# Fitting a minibinder to a YraN family protein

We begin with a largely helical minibinder of 87 residues, resting against a YraN family protein from Anthocerotibacteraceae.

Here is the target: MTKLPAEQGQSAEVWLAEQLTQQGWQVLARRWHCRWGELDLVLLGEELVVFVEVKARRQVGIDGQGLLAITPAKQRKLIRTAGLFLASREELEQCACRFDVALVGIQEAGFYLHTYISGAFEVAY

And here is the starting design: EERFFIFNFRILFRELRRVAKENGGKFNFVEDFEKIPDEIFDAFERGDDEAFRRGVNKHEGEMPPNLVRVLRVVARAMREYRRRRRR

Modelled complex:
């Protein structure tokens, strides 16, 4: 009997964090939370902190783009939560930040990255 | 608007770090932030320094004194930022 990765104790966030670490990102946190919400993955690059919302699905339908949308209400929660994270880390004061979305597919062979959107919404200046 | 929001956000967490140092050097502010009423955060997000200040005064007894002090510093910074942009 073939078990899906989640049934074997693996998670899409852990898998994705490993993939991104191999690409040179440093993982600062996973599932960091406060009353406004949770940050799935927090990464550090060269003076850039990236907050990645991770969506995991066994079936990625034709409308995978709809799964990547983040509502304005969710955006506000993510911004507040990220702000608290940054406030707790004085060393990140000089870093810019960005919010990304990843759609991770789940199959018998394991996880795969279906879609990755950099800058899914902006808190830019 | 986005530049004003980002400016106020940086001021907020800079001042929270300063308050933490004054109260023994703790860096995890989750509990303190969770005591800030949403009314105050709503005013912060829209850059409304007058509503922010009123909210801090209204909810003063619901927050630790050190947090109130930080929020009042933020309110003054928001007001000064707004006044400079209007010149």
């Amino acid at each position: 009997m073939t078990k899906l990765p989640a049934e074997q104790g693996q998670s899409a966030e852990v898998w994705l964090a490993e993939q991104l670490t191999q690409q040179g990102w440093q993982v600062l946190a996973r599932r960091w939370h406060c009353r406004w919400g949770e940050l799935d993955l927090v990464l550090l690059g060269e003076e850039l902190v990236v907050f990645v919302e991770v969506k995991a699905r066994r079936q990625v339908g034709i409308d995978g783009q709809g799964l990547l949308a983040i509502t304005p209400a969710k955006q506000r929660k993510l911004i507040r939560t990220a702000g608290l994270f940054l406030a707790s880390r004085e060393e990140l004061e000089q870093c810019a930040c960005r919010f990304d979305v990843a759609l991770v597919g789940i199959q018998e062979a394991g996880f795969y990255l279906h879609t990755y959107i950099s800058g899914a919404f902006e808190v830019a200046y | 608007e986005e530049r004003f929001f980002i400016f106020n956000f940086r001021i907020l967490f800079r001042e929270l770090r300063r308050v933490a140092k004054e109260n023994g050097g703790k860096f995890n502010f989750v509990e303190d932030f969770e005591k800030i009423p949403d009314e105050i955060f709503d005013a912060f997000e829209r850059g409304d320094d007058e509503a922010f200040r009123r909210g801090v005064n209204k909810h003063e007894g619901e927050m630790p004194p050190n947090l109130v002090r930080v929020l009042r510093v933020v309110a003054r910074a928001m007001r000064e930022y707004r006044r400079r942009r209007r010149r």

The binder's first helix lays F9 and F13 against target G83 and A87, while its R17 and K21 form salt bridges to target E93 and E90. From the second helix, F33 covers target W36 and L84, and binder E34 and I36 hydrogen-bond to target R35. The third helix offers D38, D42 and E45 to the target's R35 and R80.

All the structures and binding changes we discuss are computed, not measured. Each round edits the best design so far, the incumbent.

## Round 1: F13V, R17Y, E34Y

Together, F13V, R17Y and E34Y are predicted to weaken binding. In the incumbent, these positions meet target A87, E93 and R35, respectively. The variant cannot be placed reliably, so we can only infer that a smaller side chain at 13 and a lost charge at 17 may hurt.

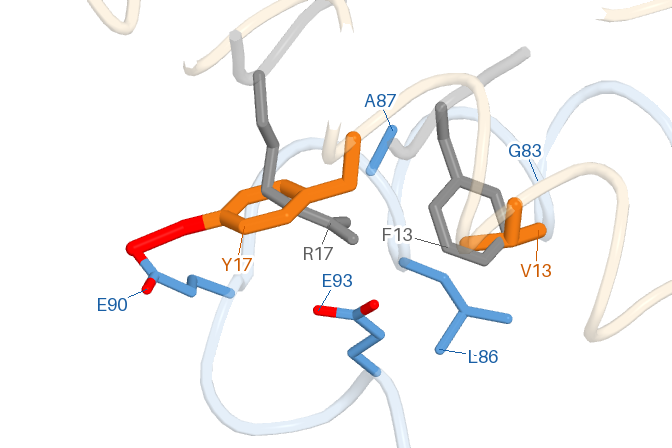
Binder edits R17Y and F13V appear near target A87, E90 and E93, with old side chains gray, new ones orange and target residues blue. In every panel, a dashed line is a polar contact in that particular model; the text goes by what most predictions agree on, which may be fewer bonds.

## Round 2: F29V, V30I, F41E

After F29V, V30I and F41E, the binder is predicted to bind more loosely. Its second-helix F29 and V30 only graze the target, while F41 rests on target W36. No dependable pose emerges, but putting a carboxylate beside that tryptophan is a plausible cost.

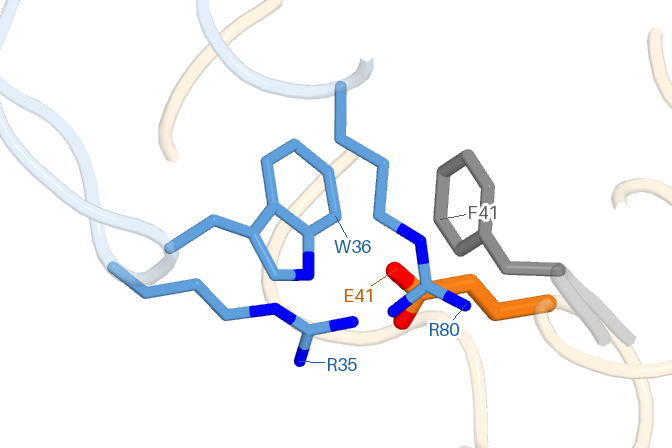
F41E is overlaid on the earlier pose, beside target R35, W36 and R80.

## Round 3: R17L, K35E, E45K

For R17L, K35E and E45K, the computed change in binding is a decrease. Binder K35 has no stable partner, but R17 and E45 pair with target E93 and R80. The new placement is uncertain, though neither salt bridge could survive, and lysine might repel that arginine.

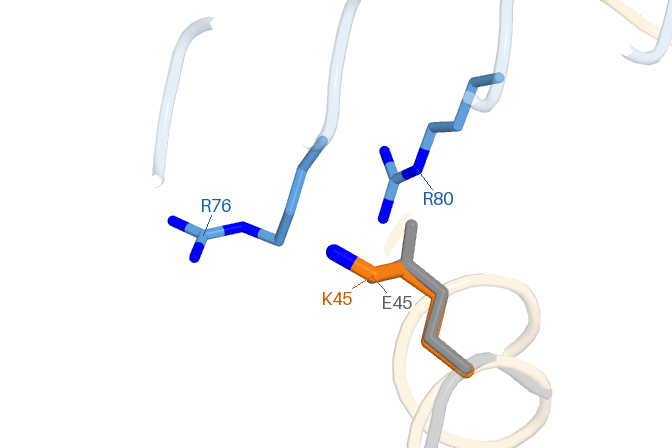
E45K is overlaid on the earlier pose, near target R76 and R80.

## Round 4: F27L, I36K, P37I

After F27L, I36K and P37I, predicted affinity is lower. All three lie in binder loops: F27 makes no lasting contact, I36 bonds to target R35 through its backbone, and P37 brushes the same arginine. Losing proline might loosen that backbone, but we have no trustworthy pose to check.

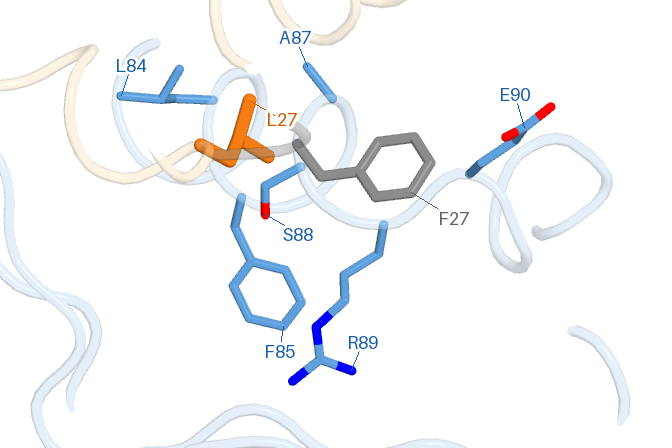
F27L is overlaid on the earlier pose, with target L84, A87 and S88.

## Round 5: R14L, F33E

In the R14L and F33E variant, the binder's modelled hold is weaker. Binder R14 only skims target E93, whereas F33 lies against target W36 and L84. The new contacts are unresolved, but glutamate would presumably pay to shed its water on that greasy patch.

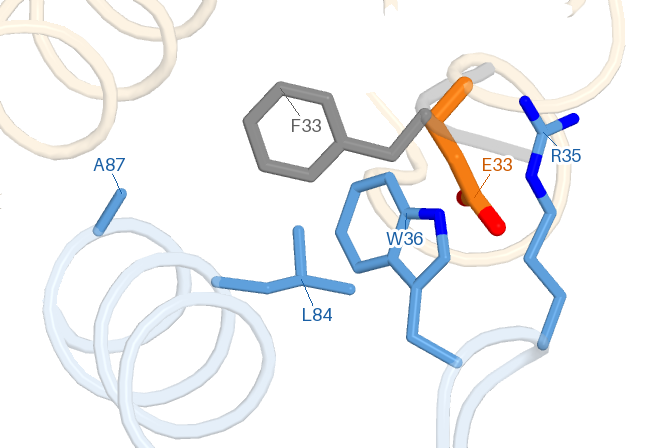
F33E is shown with target W36 and L84.

## Round 6: R17Y, I36K

Pairing R17Y with I36K is predicted to weaken binding. Tyrosine cannot replace the salt bridge to target E93, and lysine brings positive charge near target R35. Either could matter, and again the binder finds no convincing position.

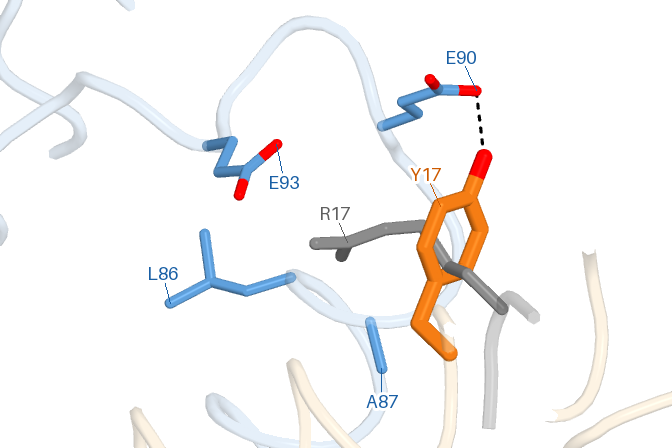
R17Y is shown with target A87, E90 and E93.

## Round 7: R14E, E34D

After R14E and E34D, we expect looser binding. Binder position 14 turns acidic near target E93, and the shorter aspartate at 34 may miss the backbone of target R35. Without a reliable pose, both explanations are guesses. The starting design remains our incumbent.

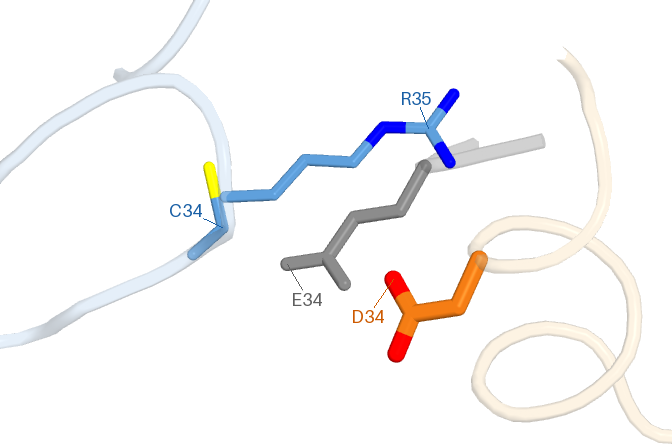
E34D is shown beside target C34 and R35.

## Round 8: F5A, F29V, E34Q

For F5A, F29V and E34Q, the computed change in binding is a large increase. Binder Q34 keeps the hydrogen bonds to target R35 and now also touches target C34, W36 and L84. Where F29 only grazed the target helix, V29 settles against its A87 and S88. Binder R17 gains a salt bridge to target E90, while loop position 5 stays out of steady contact.

A neutral amide may suit this partly hydrophobic spot better than an acid. But no edit is isolated, and F29V also appears in the weaker variant of round 2. We carry all three forward.

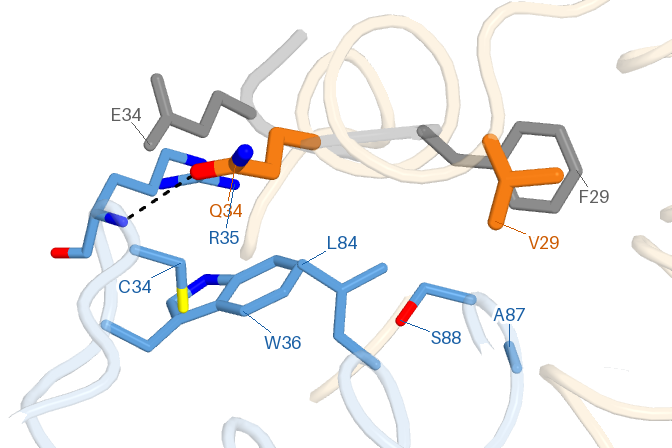
E34Q and F29V are shown with target R35, W36, A87 and S88.

## Round 9: R10Q, D38F, E45R

After R10Q, D38F and E45R, predicted affinity is lower. The incumbent's R10 reaches from the first helix to hydrogen-bond with the target backbone at L92 and C95; glutamine merely touches target Q94 and C95. Binder F38 gives up salt bridges to target R35 and R80, and binder R45 trades its bridge for a like-charged neighbour, target R76. The pose shifts, plausibly because so much polar pairing is gone.

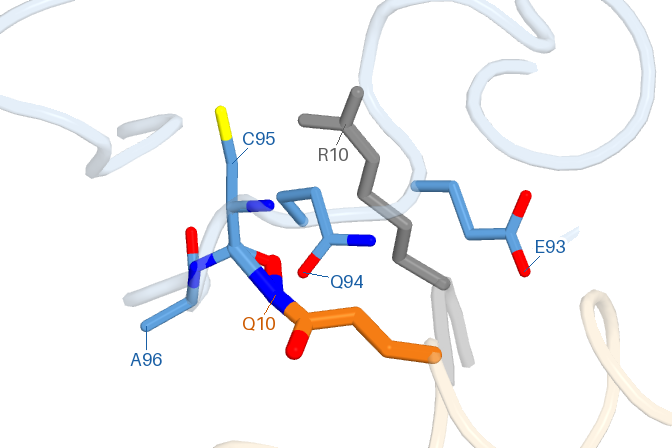
R10Q is shown near target Q94 and C95, with the old binder overlaid on the new pose.

## Round 10: F7P, V30K, R76P

In the F7P, V30K and R76P variant, the binder's modelled hold is stronger. Its loop residue F7 only brushed target A124, but proline nestles against target V123 and Y125. Binder K30 keeps the contact with target W32 and adds a hydrogen bond to the backbone of target H33, a natural job for a greasy stem with a polar tip.

Binder F9 also exchanges target R80 for A82, G83 and L86. Position 76, in the binder's fifth helix, has no regular contact before or after, so its role is unclear. All three edits join the incumbent.

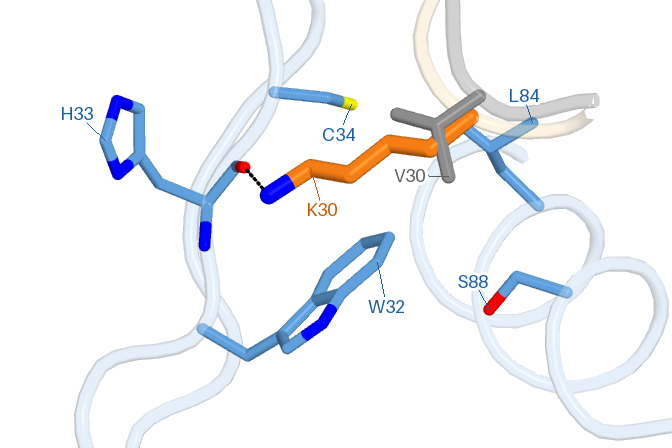
V30K is shown with target W32 and H33.

## Round 11: F13I, E45I

F13I and E45I are predicted to weaken binding greatly. Binder F13 spans target W36, G83, L84 and A87, whereas isoleucine reaches only L86 and A87. Binder I45 finds target I79 and V123 but forfeits the bridge to R80. The binder shifts and its F9 loses contacts, which the new ones apparently cannot repay.

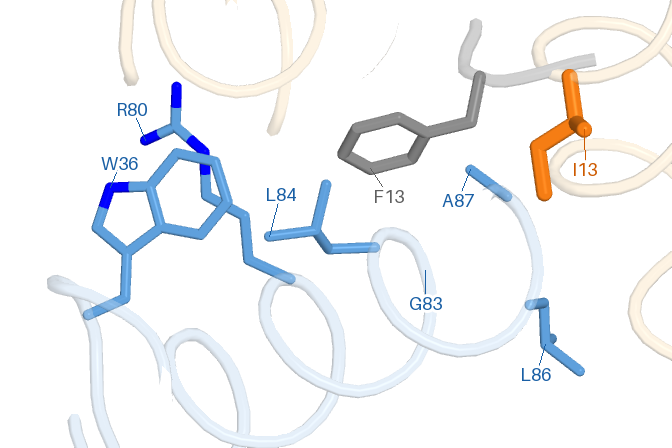
F13I is shown among target W36, G83, L84, L86 and A87.

## Round 12: N8L, F9W, I36Q

After N8L, F9W and I36Q, we expect the binder to bind more loosely. Its F9 sits in a pocket that includes target I79, L86, F99 and V123; tryptophan, perhaps too bulky, touches only G83. Binder L8 loses the backbone pairing with target A124, although Q36 keeps its bond to target R35. As the pose moves, binder R10 also lets go of target L92 and C95.

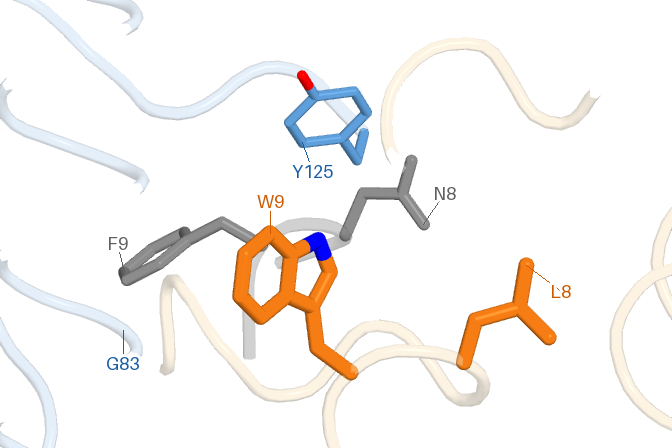
F9W and N8L are shown with target G83 and Y125, with the old binder overlaid on the new pose.

## Round 13: A5W, K21Y, V29L

For A5W, K21Y and V29L, the computed change in binding is a large decrease. Binder A5 by now touches target Y125, and tryptophan spreads further, onto I79, F99 and V123. Those are also partners of binder F9, which loses contacts as the pose shifts, so the rings may compete. Meanwhile, binder Y21 loses the bridge to target E90, and L29 no longer meets target A87.

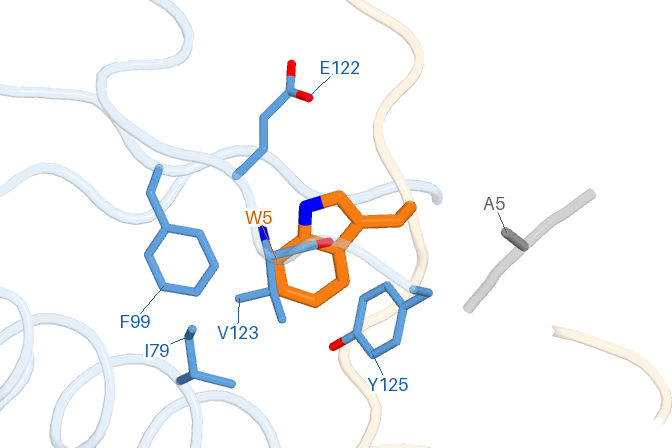
A5W is shown with target I79, F99, V123 and Y125, with the old binder overlaid on the new pose.

## Round 14: G25V, Y81F

After G25V and Y81F, predicted affinity is higher. Neither the binder's loop position 25 nor its fifth-helix position 81 steadily touches the target, before or after, and binder K21 actually loses its bridge to target E90. The contacts do not explain this gain. Both edits go forward.

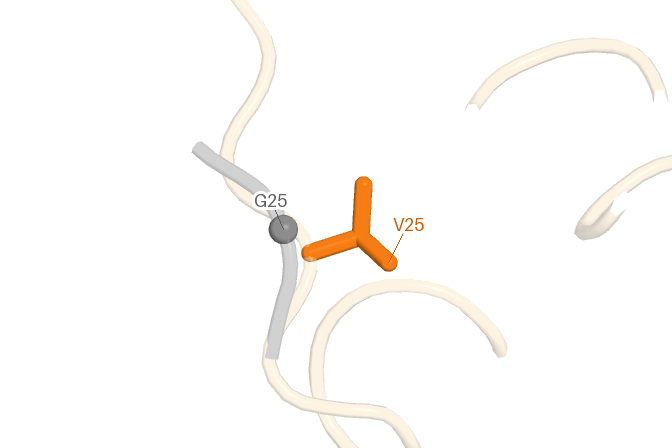
G25V is shown with no target residue close enough to draw.

## Round 15: P7I, R10L, P37W

In the P7I, R10L and P37W variant, the modelled hold is far weaker. The incumbent's P7 lies against target V123 and Y125, its P37 skims target R35, and its R10 bonds to the target backbone at L92, E93 and C95. Leucine's side chain cannot make those bonds, and replacing both prolines may loosen the loops, but no credible pose confirms this.

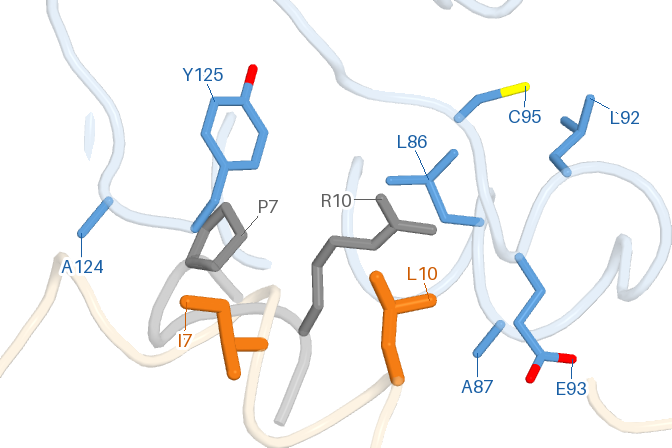
R10L and P7I are shown with target L92, E93, C95 and Y125.

## Round 16: E2D, R10H, F13M

E2D, R10H and F13M are predicted to weaken binding sharply. Binder loop position 2 has no settled contact either way. Histidine at 10 keeps the bond to target E93 but misses L92 and C95, while methionine at 13 keeps target W36 and A87 but loses G83 and L84. Arginine's reach and phenylalanine's broad face both seem valuable.

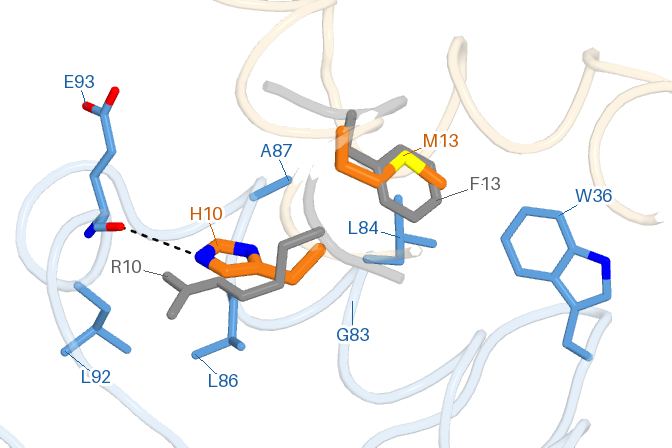
F13M and R10H are shown with target W36, G83, L84, L92 and E93.

## What this target wants

The best design is the incumbent from round 14, predicted to bind far better than the start. It carries F5A, F7P, G25V, F29V, V30K, E34Q, R76P and Y81F.

Here is its sequence: EERFAIPNFRILFRELRRVAKENGVKFNVKEDFQKIPDEIFDAFERGDDEAFRRGVNKHEGEMPPNLVRVLRVVAPAMREFRRRRRR

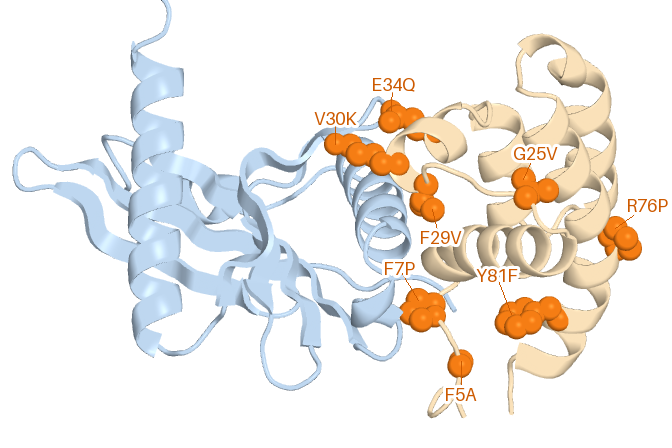
The whole final complex is shown with the target pale blue, the binder pale orange and side chains that differ from the start as orange spheres.

Because the edits come in groups, our advice on single positions is inference. On the binder's first helix, the predictions favor phenylalanine at 9 and 13, covering the hydrophobic surface around target G83, and arginine at 10 to reach the target backbone. Binder R14 and R17 pair with target E93, while compact A5 and P7, together with N8, meet the target's tail.

On the second helix, they favor valine at 29, lysine at 30 and glutamine at 34, combining close fit with hydrogen bonds to the target backbone. On the third, they favor acids at 38, 42 and 45 facing target R35 and R80, with an aromatic ring at 41 against target W36.

They disfavor acids in place of binder F33 or F41, positive charge facing the target's arginines, smaller side chains at binder 10 and 13, and tryptophan at 5 or 9. Above all, the predictions favor adding contacts while leaving binder F9, R10 and F13 seated.